The target is a SnoaL-like domain-containing protein.

Target sequence: MNAGVKDAISNIWRAAMIEKGFAEKFARDWIESWNSHDLDRILSHYSDQFEMSSPKIIQIAGEPSGTLKGKRAVGSYWRKALELIPDLRFELVTTLIGVGSITLYYKSAGGQLAAEVFYFGPDHKVFKAYAHYSLK

Starting nanobody, numbered sequentially along its chain: QVQLVESGGGLVQAGGSLRLSCAASGSTLDAYRMGWYRQAPGKQRELVAAIFDNGRINYADSVKGRFTLSRDNAKNTVYLQMNSLKPEDTAVYYCNVIGDGIYWGQGTQVTVSS

Co-folded model of the target and the binder:
């Protein structure tokens, strides 16, 4: 196996592995960024071209697909949500680790339970996120 | 198309009471969040009180103990009972609903004279 192929395999495994320390820091920082209502701090967790999917995108952003792409579009949606819900506060319940991914289980605005799956690229930024909410 | 019908504003003496109502037509019975915001002259719009579909209610600190938000799910209506009114409560009060979209009322004036 030549050095180029070995390096490529190592990079694949490195990108797929989520260290416990990183997951714990990400969970804390992500929750704190939302609870600070600091949009720039929230967005700092994400790549420029990230994809966000959520039922709340349909409700708040008016996008029927429930999906937005890029910091500009998602940032505009999040600014609107923070302005609309100035009492928004999240409460972490637990953090789950997957392949190249972290799931945060938390109480969202109004205490609605949410599970949000975050996929990380090689730069340790989120490039895809999918939010799920409890049934009423 | 959702329409919001606000009522109950007006002029009242300090220490008095008013009851605002906001009826949402055309929305589902299960609006995610309904509530009231207010904007005084020269100030930013601020949350007064909101109720979520799980029944949780949040109040601004400035109105806790004086204002009570309630919801009639059968009528898709929220009520804001405002007691012990102060001149500082003078503002345009806006109903807000988050359901299948975001909806705002046209606003109703509340004026509290000293």
């Amino acid at each position: 196996m030549n050095a180029g192929v070995k390096d490529a395999i190592s990079n694949i495994w490195r990108a797929a592995m989520i260290e416990k320390g990183f997951a714990e820091k990400f969970a804390r920082d992500w929750i704190e960024s939302w609870n600070s209502h600091d949009l720039d701090r929230i967005l700092s967790h994400y790549s420029d071209q990230f994809e966000m999917s959520s039922p709340k995108i349909i409700q708040i952003a008016g996008e029927p697909s429930g999906t937005l792409k890029g910091k500009r579009a998602v940032g505009s949606y999040w600014r609107k949500a923070l302005e609309l819900i100035p009492d928004l506060r999240f409460e972490l319940v637990t953090t789950l680790i997957g392949v190249g991914s972290i799931t945060l289980y938390y109480k969202s605005a109004g205490g609605q339970l949410a599970a949000e799956v975050f996929y990380f690229g090689p730069d340790h930024k989120v490039f895809k996120a999918y939010a799920h909410y409890s049934l009423k | 198309q959702v329409q919001l019908v606000e009522s109950g504003g007006g002029l009242v003496q300090a220490g008095g009471s008013l009851r605002l109502s906001c009826a949402a037509s055309g929305s589902t019975l299960d609006a995610y969040r309904m509530g009231w915001y207010r904007q005084a002259p020269g100030k930013q719009r601020e949350l007064v009180a909101a109720i979520f579909d799980n029944g949780r209610i949040n109040y601004a600190d400035s109105v806790k103990g004086r204002f009570t938000l309630s919801r009639d799910n059968a009528k898709n209506t929220v009520y804001l009972q405002m007691n012990s009114l102060k001149p500082e409560d003078t503002a345009v009060y806006y109903c807000n609903v988050i359901g299948d979209g975001i909806y705002w009322g046209q606003g109703t004036q509340v004026t509290v004279s000293s």

Every structure and effect described here comes from computational prediction, and none has been confirmed by experiment.

## Round 1: positions 28, 56 and 99

The binder takes three swaps: T to I at position 28 in CDR1, R to K at 56 in CDR2, and G to S at 99 in CDR3. T28 has no lasting target contact, R56 rests on target G110, and the backbone of G99 hydrogen-bonds to target Q59.

The modelled interface improves, and this variant becomes the incumbent. I28 stays clear of the target, while K56 and S99 repeat their predecessors' contacts, so the contacts do not explain the gain.

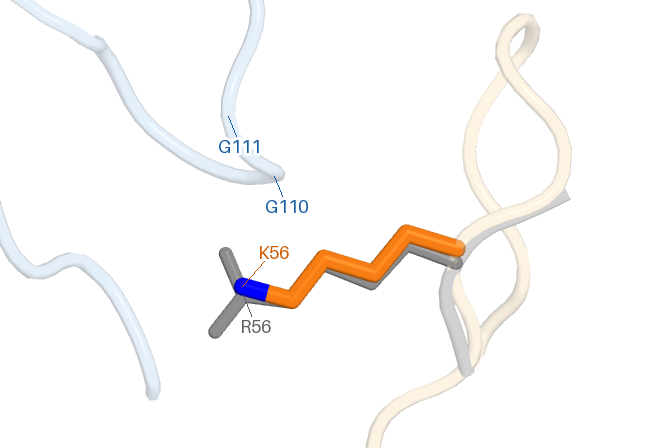
R to K at position 56 beside target G110 and G111, with the old side chain gray, the new one orange and target residues blue. Dashes in these pictures mark polar contacts in a single prediction; the text goes by what most predictions agree on, which may be fewer bonds.

## Round 2: positions 30, 54 and 101

D goes to G at position 30, N to D at 54, and G to L at 101. In the incumbent, D30 and G101 only graze target Q59, while N54 hydrogen-bonds to the backbone of target G110.

These swaps are predicted to diminish binding sharply, and no reliable pose emerges. Aspartate lacks asparagine's donor group, which could cost the G110 bond, although either other swap may contribute.

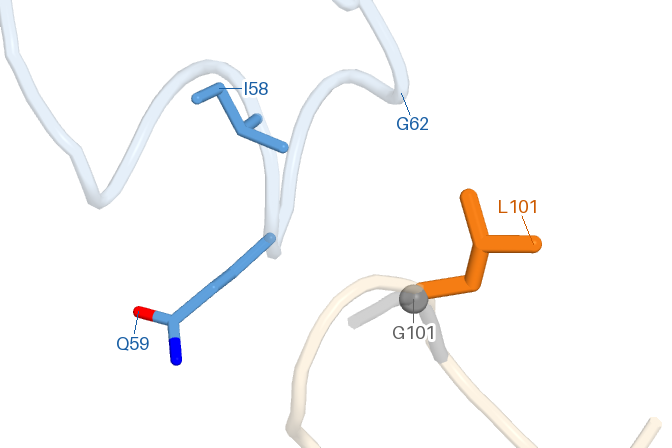
G to L at position 101, overlaid on the earlier pose near target I58, Q59 and G62.

## Round 3: positions 53, 58 and 99

The swaps are D to I at position 53, N to H at 58, and S to D at 99. D53 brushes target Q112, N58 lies against target D87 and hydrogen-bonds to it, and S99 holds the backbone bond to Q59.

The modelled interface deteriorates badly, leaving the binder's placement uncertain. Histidine's ring may fit poorly where a small amide meets D87, but the three effects cannot be separated.

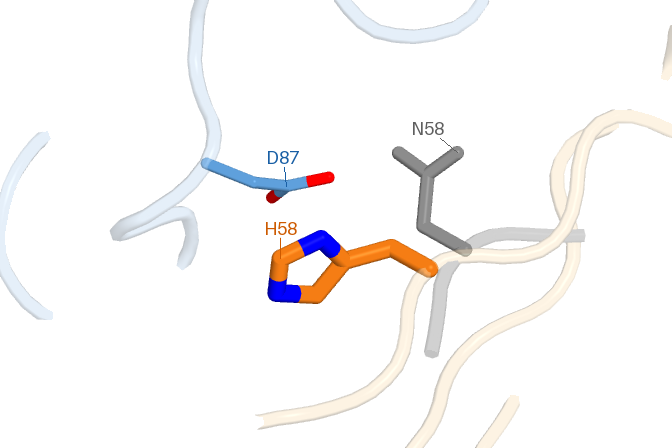
N to H at position 58 beside target D87.

## Round 4: position 32

A single CDR1 swap changes Y to H at position 32. The tyrosine leans on the target's K56 and hydrogen-bonds to the backbone of target A109.

This is expected to hurt greatly, and no dependable pose is found. Histidine is aromatic but shorter and has no hydroxyl, so it probably cannot span both contacts.

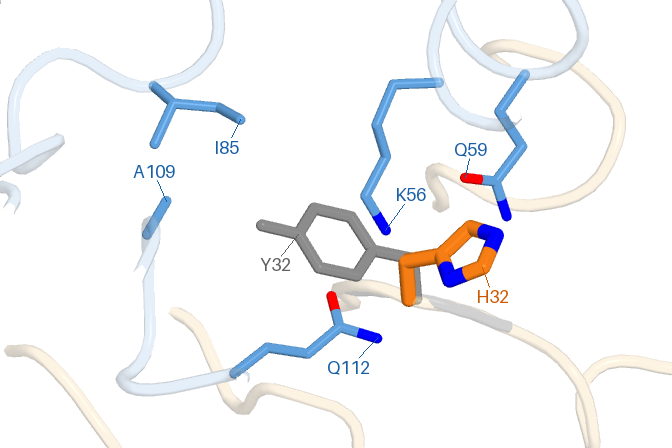
Y to H at position 32, overlaid on the earlier pose with target K56, Q59, I85, A109 and Q112.

## Round 5: positions 32, 98 and 100

Y becomes E at position 32, I becomes T at 98, and D becomes N at 100. Y32 bridges target K56 and A109, I98 nestles against target L84 and I85, and D100 skims target I58 and Q59.

The combination is predicted to diminish binding greatly. E32 forms a salt bridge with target K56 and a hydrogen bond to Q59, and binder D53 pairs with target K136. However, the A109 bond is gone, T98 only grazes Q59 and L84, N100 merely brushes Q59, and binder I102 leaves target K80. Exposed charge pairs, which compete with water, seem a poor trade for close packing.

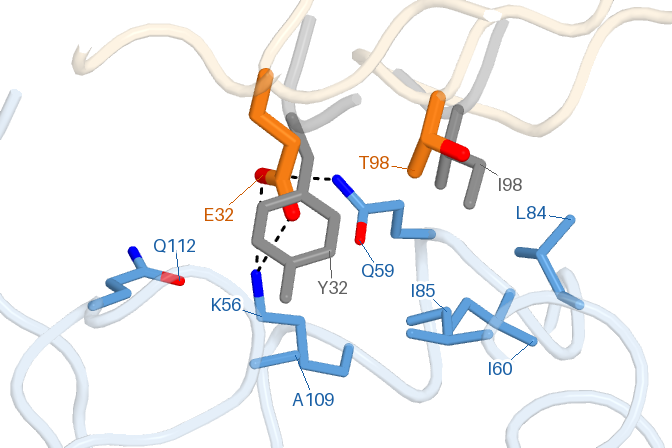
Y to E at position 32 and I to T at 98, with target K56, Q59, I60, L84, I85, A109 and Q112.

## Round 6: position 52

In CDR2, F changes to N at position 52. The phenylalanine covers target A109 and G110.

The modelled interface deteriorates markedly. N52 reaches only G110, and three other binder contacts lapse: L47 with D87, K56 with G110, and I102 with K80. A new salt bridge from binder D53 to target K136 does not compensate. These small target residues leave backbone exposed, a surface that a flat ring probably covers better than a short amide.

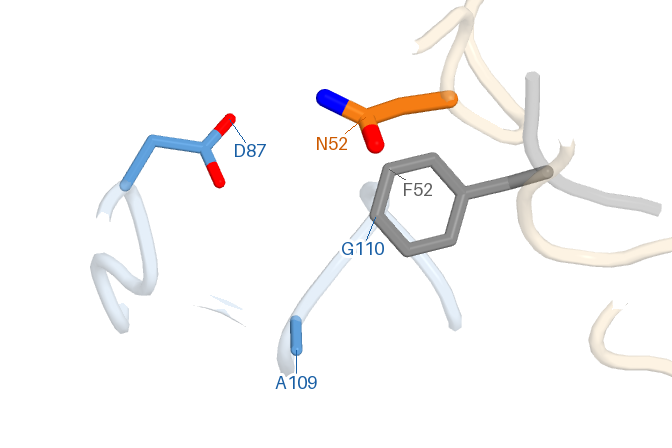
F to N at position 52 with target D87, A109 and G110.

## Round 7: positions 52, 58 and 99

This round swaps F to M at position 52, N to Q at 58, and S to L at 99. The old residues contact target A109 and G110, D87, and Q59, respectively.

Together they are expected to hurt severely, and the binder finds no convincing placement. Methionine is hydrophobic but has no flat face, and glutamine may overshoot D87. Either is plausible, as is an effect of L99.

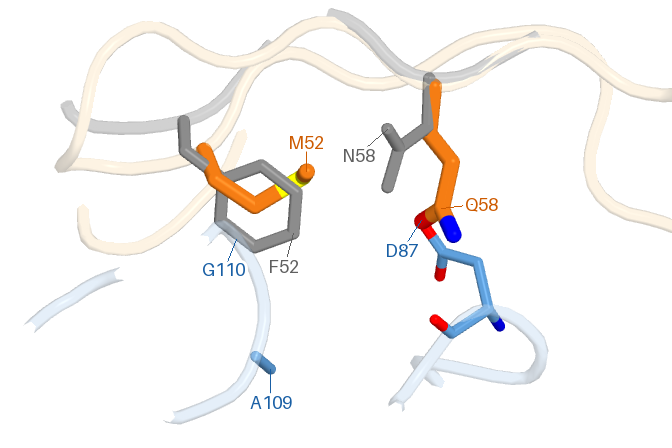
F to M at position 52 and N to Q at 58, overlaid on the earlier pose with target D87, A109 and G110.

## Round 8: positions 33, 101 and 102

R changes to L at position 33, G to S at 101, and I to R at 102. R33 forms a salt bridge with target D87, hydrogen-bonds to the L84 backbone and lies along I85. G101 skims Q59, while I102 sits against target I60, K80 and L84.

The swaps are predicted to diminish binding steeply, with no trustworthy pose. Leucine can make neither of R33's polar bonds, and R102 would bring positive charge to a largely hydrophobic patch beside K80. Both are likely liabilities, though neither is tested alone.

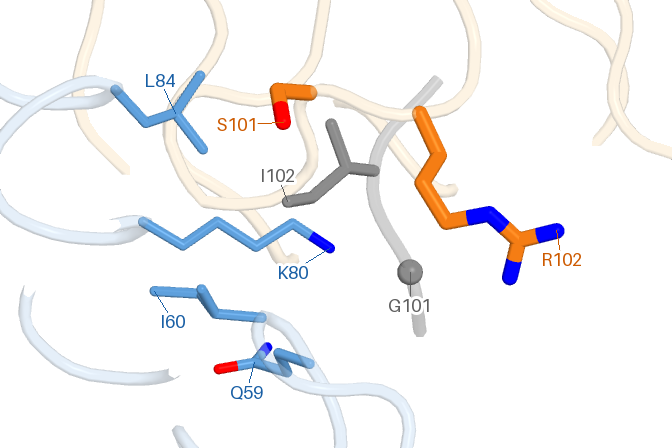
I to R at position 102 and G to S at 101, overlaid on the earlier pose with target Q59, I60, K80 and L84.

## Round 9: positions 29 and 102

L goes to S at position 29, and I to V at 102. L29 makes no persistent target contact, whereas I102 touches target I60, K80 and L84.

The pair is expected to help, and both swaps enter the incumbent. S29 remains off the interface, and V102 keeps I60 and L84 while giving up K80. The two hydrophobic contacts apparently suffice, but the gain could come from either valine's fit or an indirect effect of serine on CDR1.

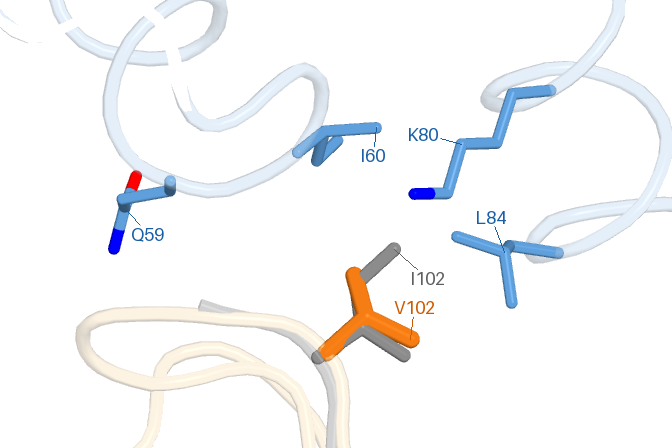
I to V at position 102 with target Q59, I60, K80 and L84.

## Round 10: position 52

The only swap is F to Y at position 52, where the ring lies over target A109 and G110.

It is predicted to boost binding and is carried forward. Y52 preserves both contacts and adds a hydrogen bond to target D87, already a partner of binder R33 and N58. The hydroxyl is the sole chemical difference, so this bond is the likely source of the gain.

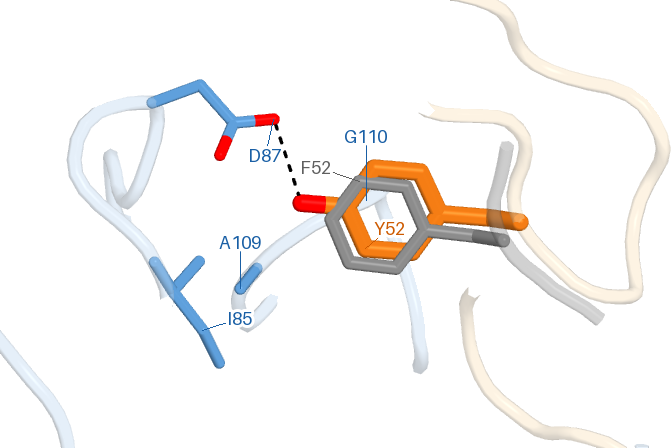
F to Y at position 52 with target I85, D87, A109 and G110.

## Round 11: positions 52, 54 and 56

Three CDR2 swaps turn Y to F at position 52, N to S at 54, and K to R at 56. All three old residues contact target G110, and Y52 also reaches A109 and D87.

The modelled interface deteriorates substantially. S54 keeps the backbone hydrogen bond and R56 still rests on G110. F52 retains its packing but cannot bond to D87, and binder I98 slips off I85. The missing hydroxyl probably explains part of the loss, though perhaps not its full size.

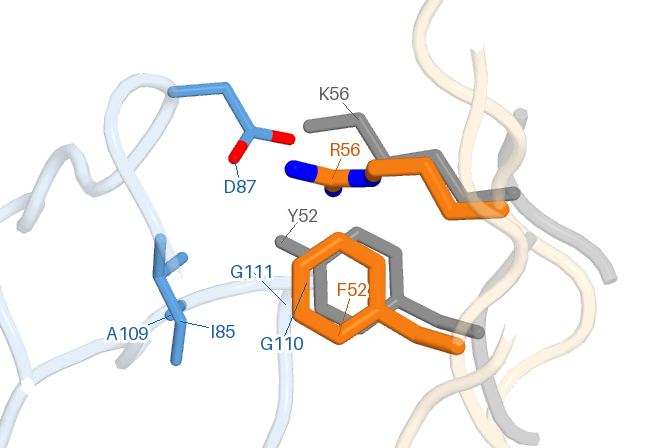
Y to F at position 52 and K to R at 56, with target I85, D87, A109, G110 and G111.

## Round 12: positions 54, 58 and 98

N becomes D at position 54, N becomes R at 58, and I becomes M at 98. The asparagines hydrogen-bond to target G110 and D87, respectively, and I98 contacts L84 and I85.

This set is expected to hurt considerably and yields no credible pose. Arginine complements D87 in charge but may crowd a site that three binder residues already share. D54 also appeared in round 2, again with other swaps, so its role stays unresolved.

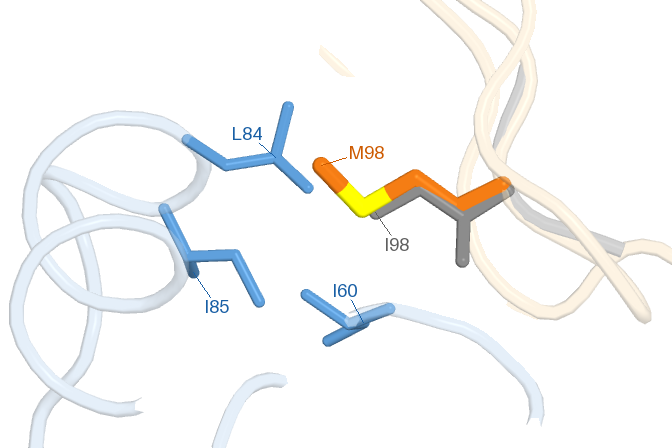
I to M at position 98, overlaid on the earlier pose with target I60, L84 and I85.

## Round 13: positions 32 and 52

Y changes to K at position 32 and to D at 52. Y32 touches target K56 and A109, while Y52 touches D87, A109 and G110.

Binding is predicted to diminish drastically, and the pose is undetermined. Both rings are lost, and each replacement would face a like charge: K32 near target K56, and D52 near D87. Repulsion may compound the lost packing.

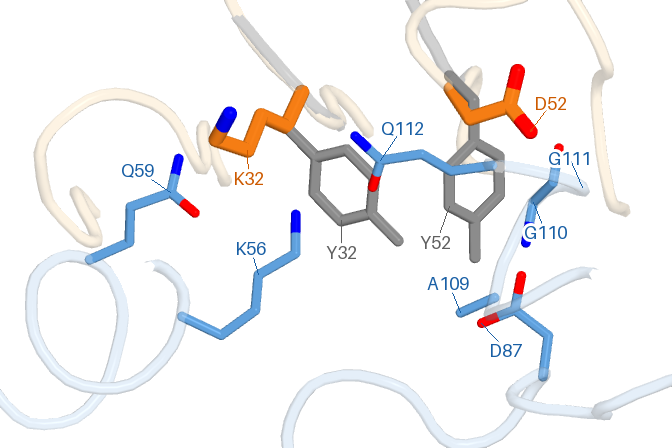
Y to K at position 32 and Y to D at 52, overlaid on the earlier pose with target K56, Q59, D87, A109, G110, G111 and Q112.

## Round 14: positions 52 and 102

The swaps are Y to F at position 52 and V to Y at 102. Y52 links target D87 with A109 and G110, and V102 contacts I60 and L84.

The modelled interface deteriorates sharply. F52 keeps its packing without the D87 bond, and Y102 adds K80 to valine's contacts. Two more hydrogen bonds vanish, from binder Y32 to A109 and from S99 to Q59. The bulky ring at 102 may nudge the binder out of register, although its effect is mixed with that of F52.

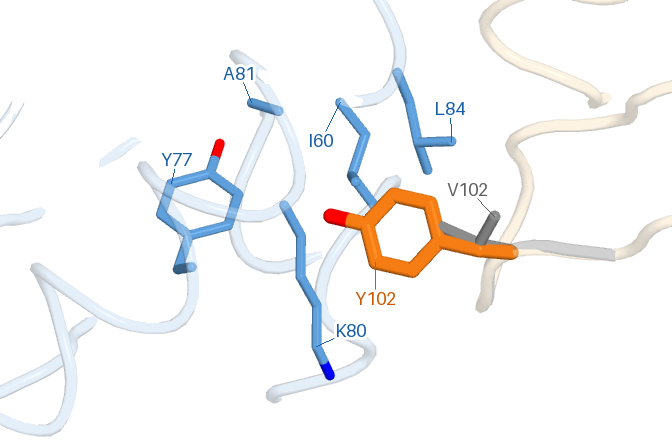
V to Y at position 102, with the old binder overlaid on the new pose and target I60, Y77, K80, A81 and L84 drawn.

## Round 15: position 52

Y is swapped to R at position 52, replacing the ring that covers target A109 and G110 and bonds to D87.

The swap is expected to hurt badly, and no well-defined pose results. Arginine could in principle pair with D87, but its flexible chain probably covers the loop poorly, and it adds positive charge near binder R33.

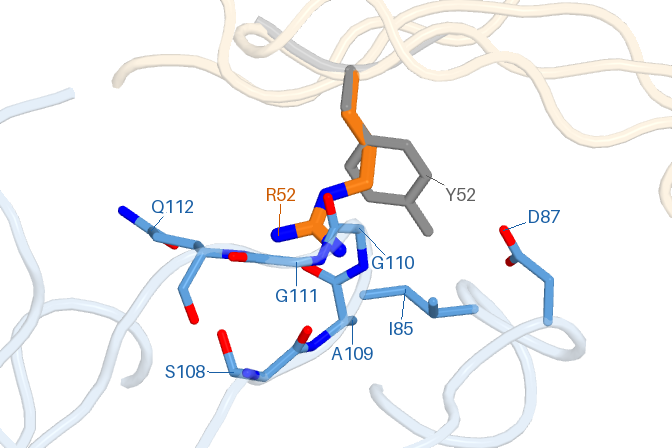
Y to R at position 52, overlaid on the earlier pose with target I85, D87, S108, A109, G110, G111 and Q112.

## The resulting design

The best design is the incumbent from round 10, which carries I28, S29, Y52, K56, S99 and V102. Its interface is confidently modelled and is predicted to be far better than that of the start.

Its sequence: QVQLVESGGGLVQAGGSLRLSCAASGSISDAYRMGWYRQAPGKQRELVAAIYDNGKINYADSVKGRFTLSRDNAKNTVYLQMNSLKPEDTAVYYCNVISDGVYWGQGTQVTVSS

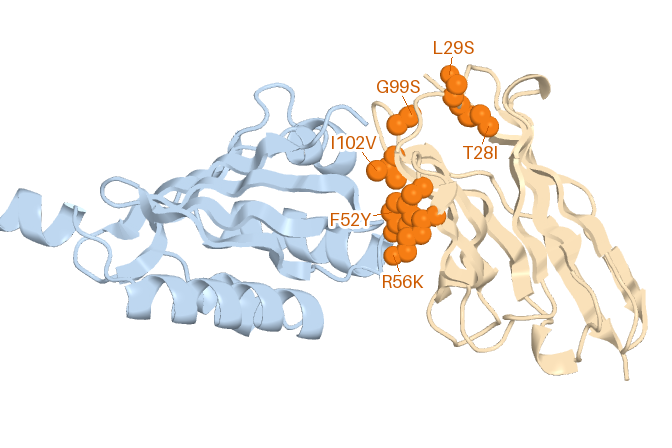
The final complex, with the target pale blue, the binder pale orange and side chains that differ from the start as orange spheres.

## What the predictions favor

The clearest preferences are for tyrosine at binder positions 32 and 52, where single swaps isolate the effect. Each combines packing with a hydrogen bond: Y32 at target K56 and A109, and Y52 at A109, G110 and D87.

The models also surround target D87 with hydrogen-bond donors, adding R33 and N58 to Y52. Hydrophobic side chains, I98, V102 and framework W104, gather around target L84, while framework Y37 and L47 cover P86. N54 and the binder's K56 meet G110, and the backbone of S99 holds Q59. These choices are less firmly established, since they are either untested or changed only in groups.

The predictions argue against removing either tyrosine, even for a charge that looks complementary. More tentatively, they discourage larger residues at 58, bulk or charge at 102, and giving up hydrophobic packing at 98 or backbone hydrogen bonds in exchange for new contacts elsewhere.